The target is a putative restriction endonuclease domain-containing protein from Rhodothermales, possibly one domain of a longer chain. Its site centres on a strand and a neighbouring helix, bordered by loops and shorter helices.

Target sequence: MPSASRTAPRTWAELCNDPSLQDLPYKIETNARGQIVMSPTYAWHGKYAYRIARLLEDHLPDGQVSVELAIRTTEGTKVADAIWCSVERWGKIKDAYDAPIAPEICVEVLSPANTEAEMEAKQALYFEAGAKEVWLCDAEGTLSFYDASGARDRSRQVPSFPAQIES

The binder is a nanobody, starting from this sequence: EVQLVESGGGLVQPGGSLRLSCVGSGRLYIYDLVGWYRQAPGQEPEFLARIKLGGRTTYADSVKGRFTISRDLAKSTVYLQMDYLKPEDTAVYYCNAEKWNTGREAWGQGTQVTVSS

Here is the predicted structure of the unmutated complex.
Amino acid sequence: MPSASRTAPRTWAELCNDPSLQDLPYKIETNARGQIVMSPTYAWHGKYAYRIARLLEDHLPDGQVSVELAIRTTEGTKVADAIWCSVERWGKIKDAYDAPIAPEICVEVLSPANTEAEMEAKQALYFEAGAKEVWLCDAEGTLSFYDASGARDRSRQVPSFPAQIES
Amino acid sequence: EVQLVESGGGLVQPGGSLRLSCVGSGRLYIYDLVGWYRQAPGQEPEFLARIKLGGRTTYADSVKGRFTISRDLAKSTVYLQMDYLKPEDTAVYYCNAEKWNTGREAWGQGTQVTVSS
């Protein structure tokens, strides 16, 4: 029988410090029960995340960007593919293993395996954690913008942000 | 954490140029900062240059105008172009990568640069 301490859900900090989980070709998250959830990473997926972060910094240079930033939610730790964050929120985030408050803009790059239900649930968690906008980027580089009230034609935070990310 | 390997050091005459490379073993693009430091024997480590995730660069005053940091994401590599080298540039040069959200930091093993006649 496994002991409770050996089978108990590990903290996000413990997962970050586990060498066996580093440099894997997977994005690591947790669910509401504290179980590890692994998603395959693709080269094109990282390329879009990086390009969106660069564009965000160009359009909003007074904040901070990051890629694969962990966010504490009521249903586990979720990893946003790209983010933009105000200086004020970044002060609360930069030293935490998972952010206690979501960045204002959280971006997810979709894989073909993602379902609409999965993405809707993840968006709701980011909004609950304090995000102002959640963006979805499909495999063709097309962005969809959302706030807590629903879909929008463009970002209210960055109205000039392109809806198509060039490959 | 990412493993960093520096290369491109060597012996060069004053006024010469070298290009250092820092190759990351994994997805270097997820790191918030990648930069270069140097340390001469008996000296404190010195910051030289860094490049942020978004592409913005910062340089120490001592090397501004002579050194240029750049990045090739496809090759998982960050470069330091060093021009107009002086004997005081002689040191071991180190690459560093930081991921703020996790507190992760990686250092390379260093590459020797020697500037002498």
């Amino acid at each position: 029988m496994p002991s409770a301490s050996r089978t108990a859900p590990r903290t996000w900090a413990e997962l970050c410090n586990d060498p066996s989980l580093q440099d894997l070709p997977y994005k690591i998250e947790t669910n509401a029960r504290g179980q590890i959830v692994m998603s395959p990473t693709y080269a094109w997926h990282g390329k879009y995340a990086y390009r969106i972060a660069r564009l965000l910094e160009d359009h909003l240079p007074d904040g901070q960007v990051s890629v694969e930033l962990a966010i504490r939610t009521t249903e586990g730790t979720k990893v946003a593919d790209a983010i933009w964050c105000s200086v004020e929120r970044w002060g609360k985030i930069k030293d935490a293993y998972d952010a206690p408050i979501a960045p204002e803009i959280c971006v997810e790059v979709l894989s073909p395996a993602n379902t609409e239900a999965e993405m809707e649930a993840k968006q709701a968690l980011y909004f609950e954690a304090g995000a102002k906008e959640v963006w979805l980027c499909d495999a063709e580089g097309t962005l969809s913008f959302y706030d807590a009230s629903g879909a929008r034609d463009r970002s209210r935070q960055v109205p000039s942000f392109p809806a198509q990310i060039e490959s | 954490e990412v493993q960093l390997v520096e290369s491109g050091g060597g012996l060069v005459q004053p006024g010469g140029s070298l290009r250092l490379s820092c190759v990351g073993s994994g997805r270097l693009y997820i790191y918030d900062l990648v930069g270069w430091y140097r340390q001469a024997p008996g000296q404190e480590p010195e910051f030289l240059a860094r490049i942020k995730l978004g592409g913005r660069t910062t340089y120490a005053d001592s090397v501004k105008g002579r050194f240029t940091i750049s990045r090739d994401l496809a090759k998982s590599t960050v470069y330091l172009q060093m021009d107009y080298l002086k004997p005081e540039d002689t040191a071991v040069y180190y690459c560093n990568a930081e991921k703020w959200n996790t507190g992760r930091e990686a250092w390379g093993q260093g590459t020797q640069v020697t500037v002498s006649s």

Both chains are numbered sequentially, not by an antibody scheme. All structures and outcomes are computed, not measured: each effect comes from comparing predicted interfaces.

At the start, the binder's CDR1 and CDR2 lie against the target's V65 to E68 strand and the helix carrying Y50 and E57, while CDR3 reaches toward target C16, W90 and Y97. Every swap is in the binder and is judged against the running best.

The first round is N101Q/G103K, in CDR3. N101 packs on target L69 and hydrogen-bonds to the backbone at A70 and Y97, while G103 has no steady contact. The pair is predicted to stabilize the complex greatly and becomes the running best. Q101 keeps the bond to target A70 and packs on L69, A70 and Y97. K103 lies along target D95 and Y97, bonding to the D95 backbone. Both longer side chains probably help fill this corner.

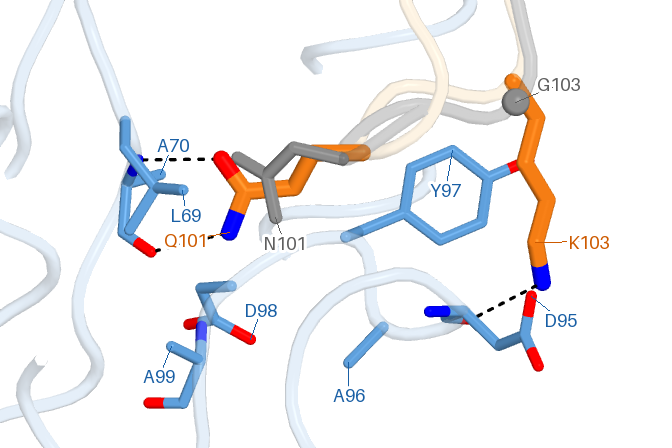
N101Q/G103K near target L69, A70, D95 and Y97, with old side chains gray, new ones orange and target residues blue. Throughout, dashed lines are the polar contacts of just the one model drawn; the description keeps to bonds found in a majority of the models.

Next comes G54Y/K99L/R104N. G54 grazes target R54, E57 and V65, K99 bonds to the target backbone at V67 and E68, and R104 rests on target Q22. Computed binding drops sharply, with no reliable pose. Leucine cannot make lysine's side-chain hydrogen bonds, and tyrosine may crowd the helix.

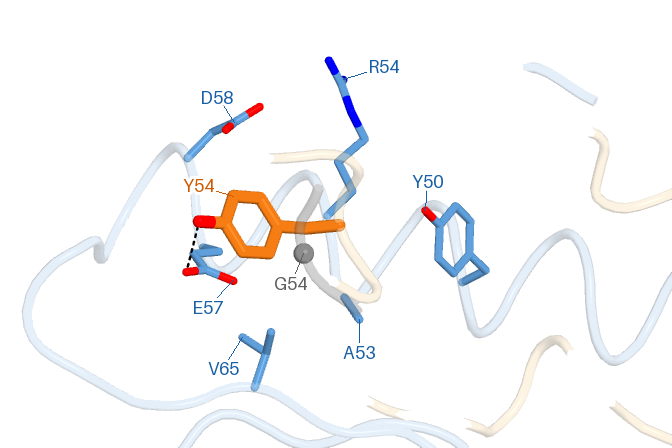
G54Y beside target R54, E57 and V65.

In I30L/K52Y/G54N, the outgoing I30 packs on target V67 and E68, K52 brushes target Q64, and G54 skims the helix. The modelled interaction gets much weaker. No convincing placement emerges, so the cause is open, though G54 is again involved.

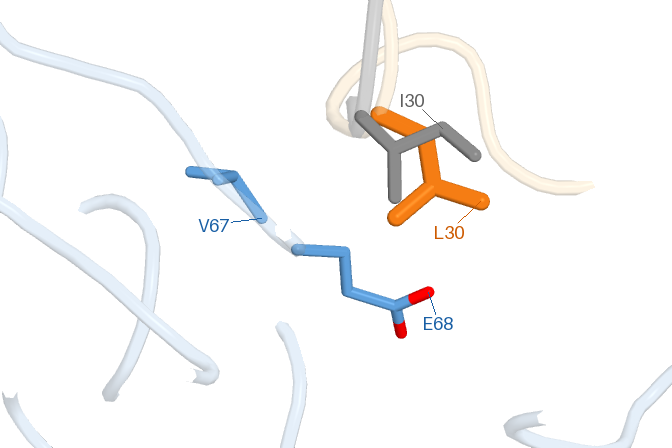
I30L beside target V67 and E68.

G54L/R56S/Q101N changes that glycine, the R56 salt bridge to target E57, and the glutamine lying on target L69, A70 and Y97. This is predicted to be severely damaging, and the pose becomes uncertain. Serine cannot replace the ion pair, which is one plausible cost.

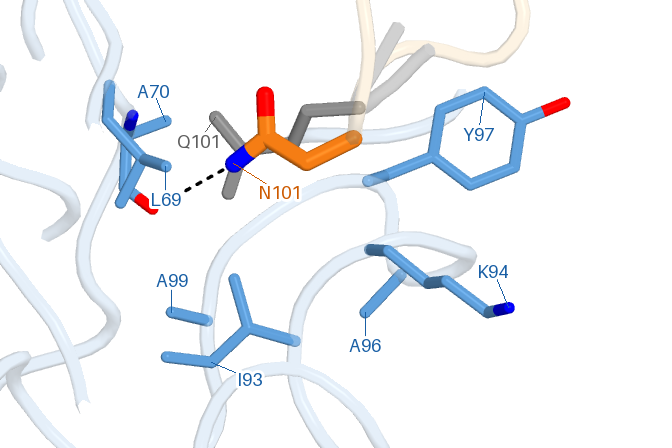
Q101N among target L69, A70 and Y97.

Q101N/K103L alters the two CDR3 residues that share target Y97, with K103 also bonding to the target D95 backbone. Predicted binding is reduced. N101 bonds to the target backbone at A70, A96 and Y97 but packs only on L69, and L103 keeps the packing without the hydrogen bond. Glutamine's reach, lysine's amine or both seem useful.

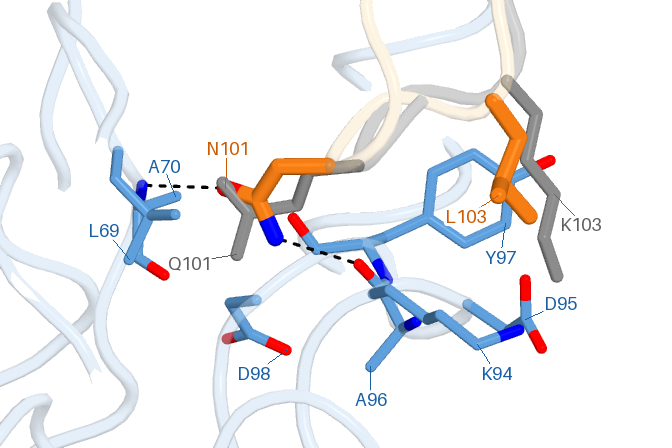
Q101N/K103L near target L69, A70, D95 and Y97.

G54A/R56F stays within CDR2, where G54 lightly meets the helix and R56 pairs with target E57. Computed binding falls a long way, leaving no trustworthy pose. Phenylalanine offers the acid no charge partner, and even a methyl at 54 may be unwelcome.

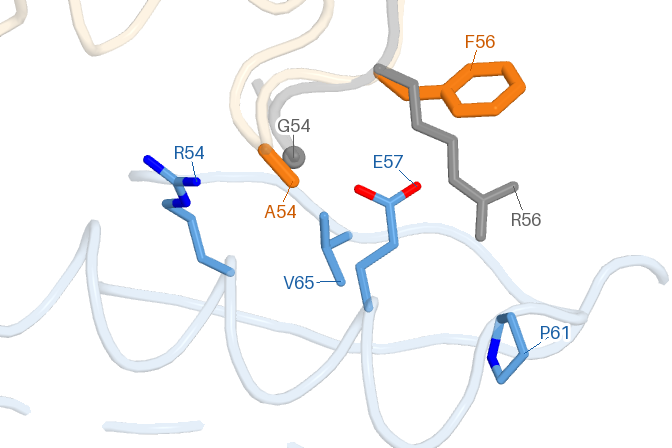
G54A/R56F near target R54, E57, P61 and V65.

The following round is G26N/I30A/L53V. G26 hardly reaches target D23, I30 sits on target V67 and E68, and L53 covers target Y50 and V65 to V67. Predicted binding is improved, and this becomes the running best. N26 hydrogen-bonds to the side chain and backbone of target D23 and packs along D23 to P25, while the binder's R27 gains target P25 and Y26. A30 retains only target E68, and V53 only V67. The new grip on the loop may outweigh the lost packing, or the smaller residues may let the binder settle differently.

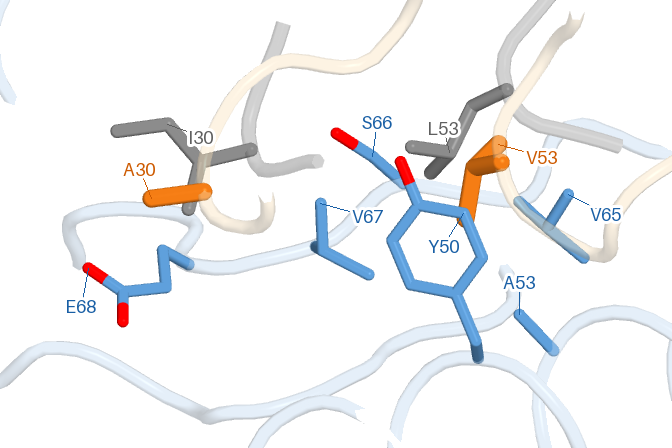
L53V/I30A near target Y50, V67 and E68.

With V53L/G54K/R104K, the old contacts are V53 on target V67, a G54 backbone bond to target R54, and R104 faintly touching target C16 and Q22. The set is predicted to destabilize the complex badly, and no pose is dependable. Leucine has already been accommodated at 53, so suspicion falls more on the lysines, particularly the one beside positively charged target R54.

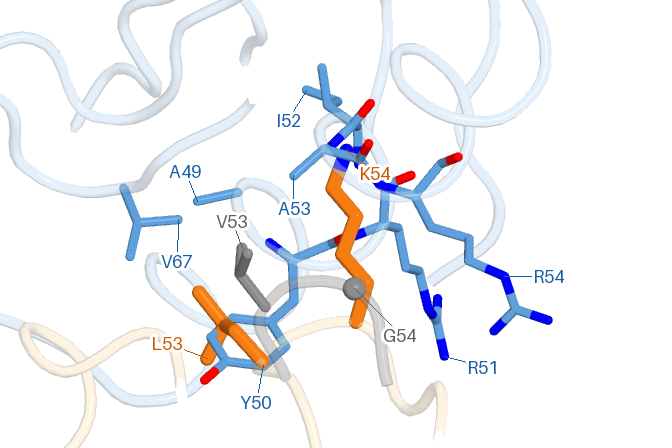
V53L/G54K, laid onto the earlier pose, near target Y50, R54 and V67.

Y29I/G54H replaces a tyrosine packed on target G46 and the glycine bonded to target R54. The modelled interaction weakens greatly. I29 still meets target G46 and H54 packs on target R54, E57 and V65, but N26 loses its hold on target D23. Added bulk at the helix may be paid for elsewhere in the interface.

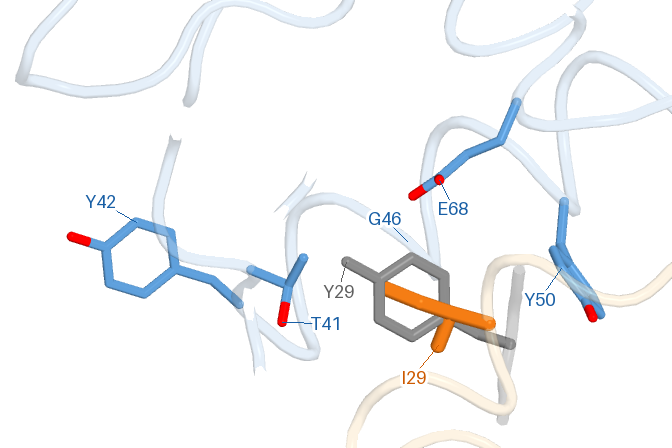
Y29I near target G46 and Y50.

D32E/G54D/G55A follows. D32 bonds to target S66 and the V67 backbone, G54 bonds to target R54, and G55 just reaches target Y50 and R54. Predicted binding is greatly reduced, with no settled placement. Losing two adjacent glycines could strain the CDR2 turn, and D54 would bring an acid near target E57.

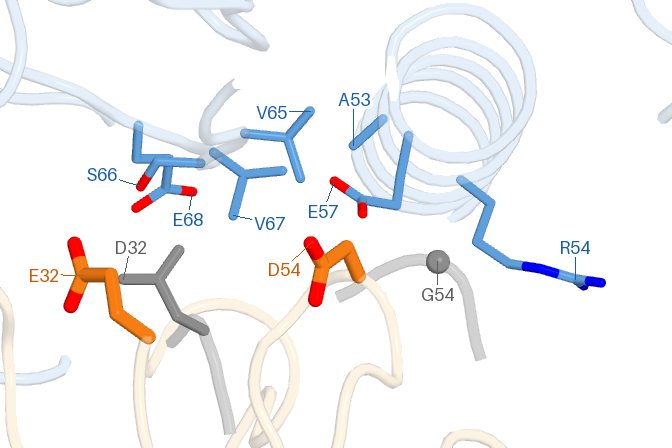
G54D/D32E near target R54, E57, S66 and V67.

R27P/Y29N/G54S involves an arginine that lies along target P25 to K27 and pairs with E68, plus Y29 on target G46 and G54 at the helix. Computed binding goes down steeply. P27 and N29 only graze the target, and N26 loses its bond to the target D23 side chain. S54 gains a hydrogen bond to target E57, apparently too little to offset the loosened CDR1.

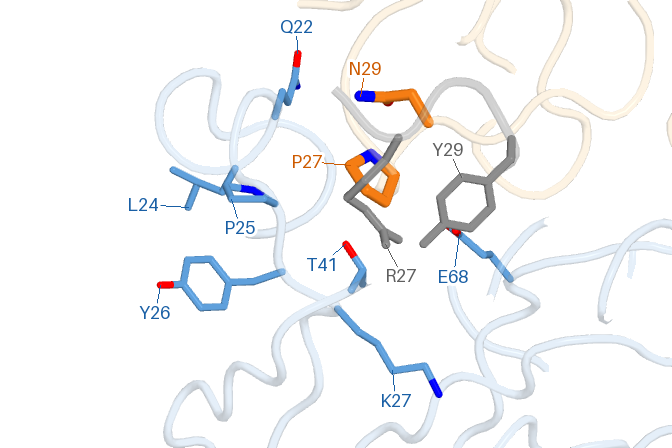
R27P/Y29N near target P25, Y26, K27 and E68.

D32Q/T58D/W100I spans the binder's face. D32 bonds to target S66 and V67, T58 has no lasting contact, and W100 packs on target Q64 and W90. The combination is predicted to be advantageous and is carried forward as the running best. Q32 keeps the bond to the target V67 backbone, I100 still meets target W90, and D58 makes no steady contact. Y29 gains a backbone bond to target Y50, while K52 loses a salt bridge to target E57. Removing a charge near acidic target E68 could help, but the contacts do not clearly explain the gain.

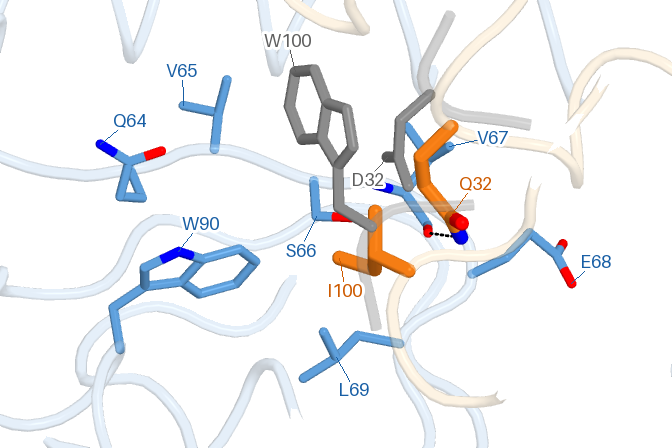
W100I/D32Q near target S66, V67 and W90.

In Y29P/Y31E/R56W, Y29 packs on target G46 and Y50 and bonds to Y50 through its backbone, Y31 brushes target Q22 and Y50, and R56 pairs with target E57. The modelled interaction gets far weaker, and the binder finds no reliable position. Proline may distort CDR1, and tryptophan forfeits the salt bridge.

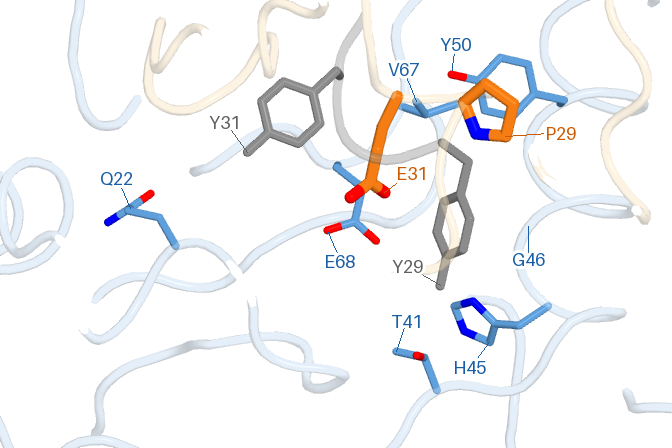
Y29P/Y31E, laid onto the earlier pose, near target Q22, G46 and Y50.

Y31L/K99R/T102P takes two residues that only skim the target, both near its Q22, and a threonine packed on target C16 and Y97. It is predicted to be highly damaging. The binder shifts: L31 packs on target Y50 and V67, R99 grazes target C16, P102 moves to target D95 and Y97, and S25 and N26 lose bonds to target D23. Proline may reshape CDR3 at the expense of that distant grip.

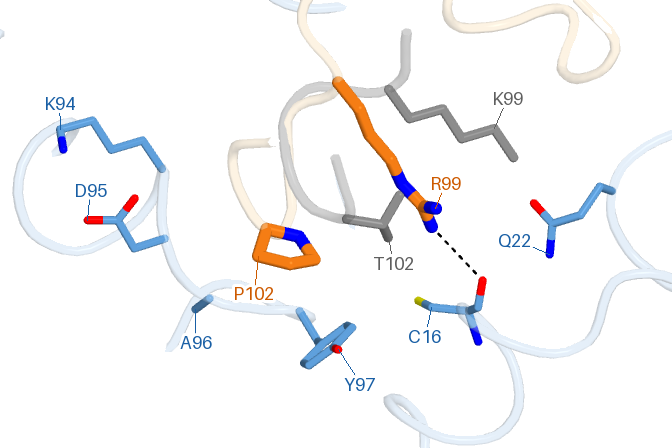
T102P/K99R near target C16, Q22, D95 and Y97.

Q32N/G54L/R56S shortens the glutamine bonded to the target V67 backbone and changes G54, at the helix, and R56, on target E57. Predicted binding is much reduced, without a credible pose. The same CDR2 pair accompanied an earlier large loss, so Q32N need not be responsible.

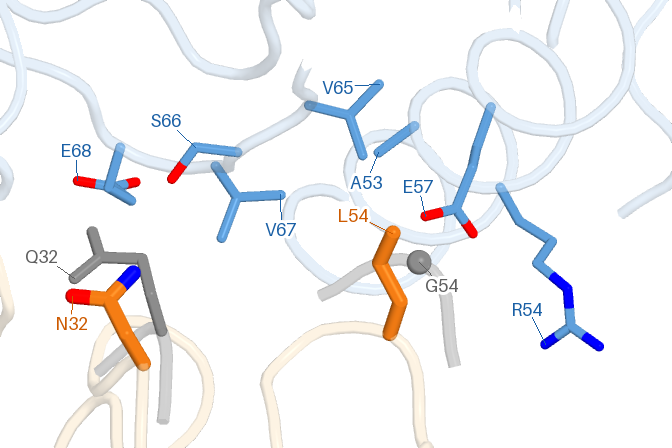
G54L/Q32N near target R54, E57 and V67.

A30Q/Q101E/T102D changes A30, on target E68, along with Q101, which bonds to the target backbone at A70 and A96, and T102, on target C16 and Y97. Computed binding goes far down, and the placement is doubtful. Glutamate lacks glutamine's hydrogen-bond donor, and two new acids may be repelled by target D95 and D98.

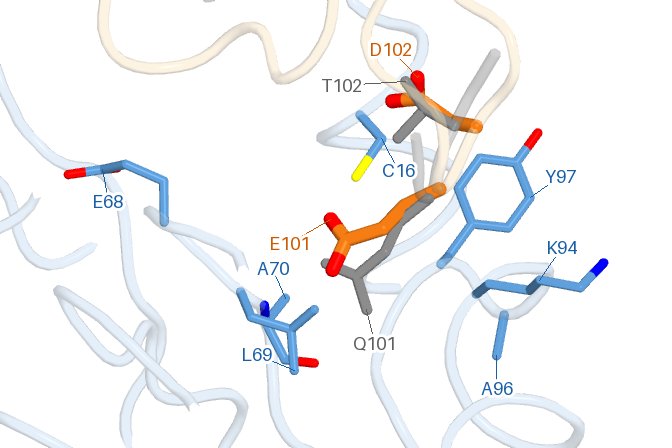
Q101E/T102D, laid onto the earlier pose, near target C16, A70, A96 and Y97.

Y29E/Q32G/G54D alters Y29 on target G46 and Y50, Q32 on the target V67 backbone, and G54 near target E57. These swaps are predicted to destabilize the complex heavily. E29 preserves the tyrosine's contacts, but G32 loses the strand hydrogen bond and D54 presses against the like charge of target E57. Those two changes are the likelier costs.

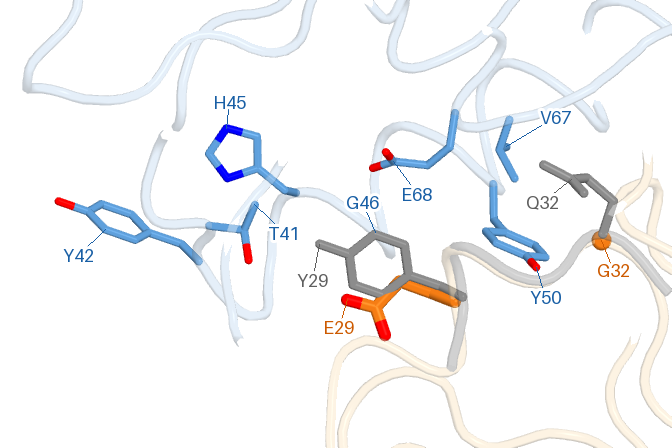
Y29E/Q32G near target G46, Y50 and V67.

N26D/R27D replaces the asparagine bonded to target D23 and the arginine that packs on target P25 to K27 and pairs with E68. The modelled interaction gets weaker. D26 moves to target A43, D27 has no steady partner, and S25 also lets go of target D23. Repulsion from target D23 and E68 is a likely reason.

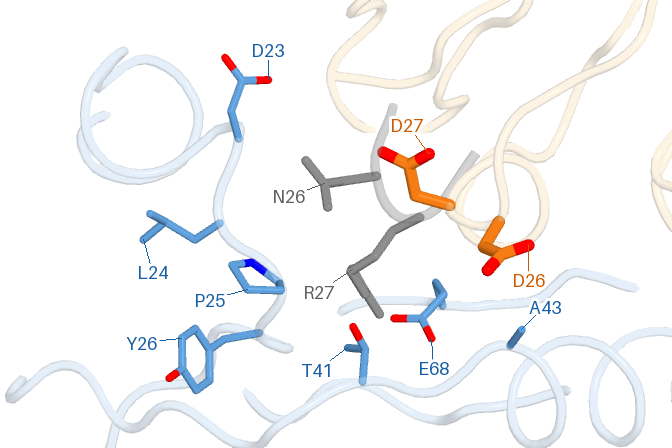
R27D/N26D near target D23, P25, A43 and E68.

The best design overall is the one from the D32Q/T58D/W100I round, which also carries N101Q/G103K and G26N/I30A/L53V. Its interface is confidently modelled, and its predicted binding is far better than that of the start.

Final sequence: EVQLVESGGGLVQPGGSLRLSCVGSNRLYAYQLVGWYRQAPGQEPEFLARIKVGGRTDYADSVKGRFTISRDLAKSTVYLQMDYLKPEDTAVYYCNAEKIQTKREAWGQGTQVTVSS

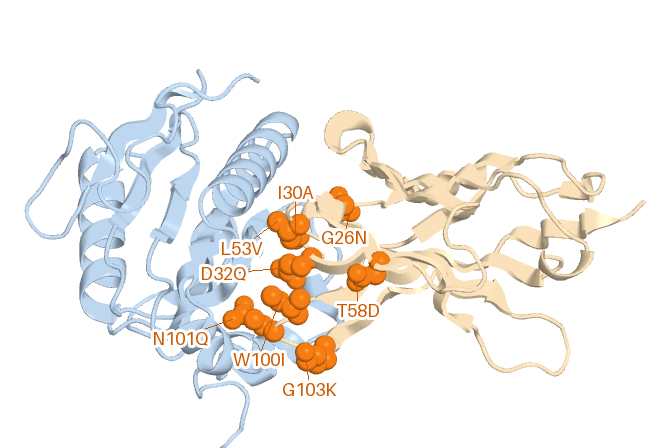
The whole final complex, with the target pale blue, the binder pale orange and side chains that differ from the start as orange spheres.

The predictions favor a binder that answers this target's acids with amides and positive charges, though no swap was tested alone. In CDR1, that means asparagine at 26 for target D23, arginine at 27 for target E68, and glutamine at 32 for the target V67 backbone. In CDR2, arginine at 56 pairs with target E57. In CDR3, glutamine at 101 bonds to the target backbone at A70 and A96, and lysine at 103 forms a salt bridge with target D95.

Between these polar anchors, the binder's Y29, V53, R71 and L73 surround target Y50, and T102 bridges target C16 and Y97. Modest hydrophobic side chains suffice at 30, 53 and 100, facing target E68, V67 and W90. Glycine is the safest choice at 54, since every variant replacing it fares far worse in the predictions, albeit always alongside other swaps. The predictions also disfavor losing R56, putting proline into CDR1 or CDR3, and adding acids at 26, 27, 54, 101 or 102, close to the target's own negative charges.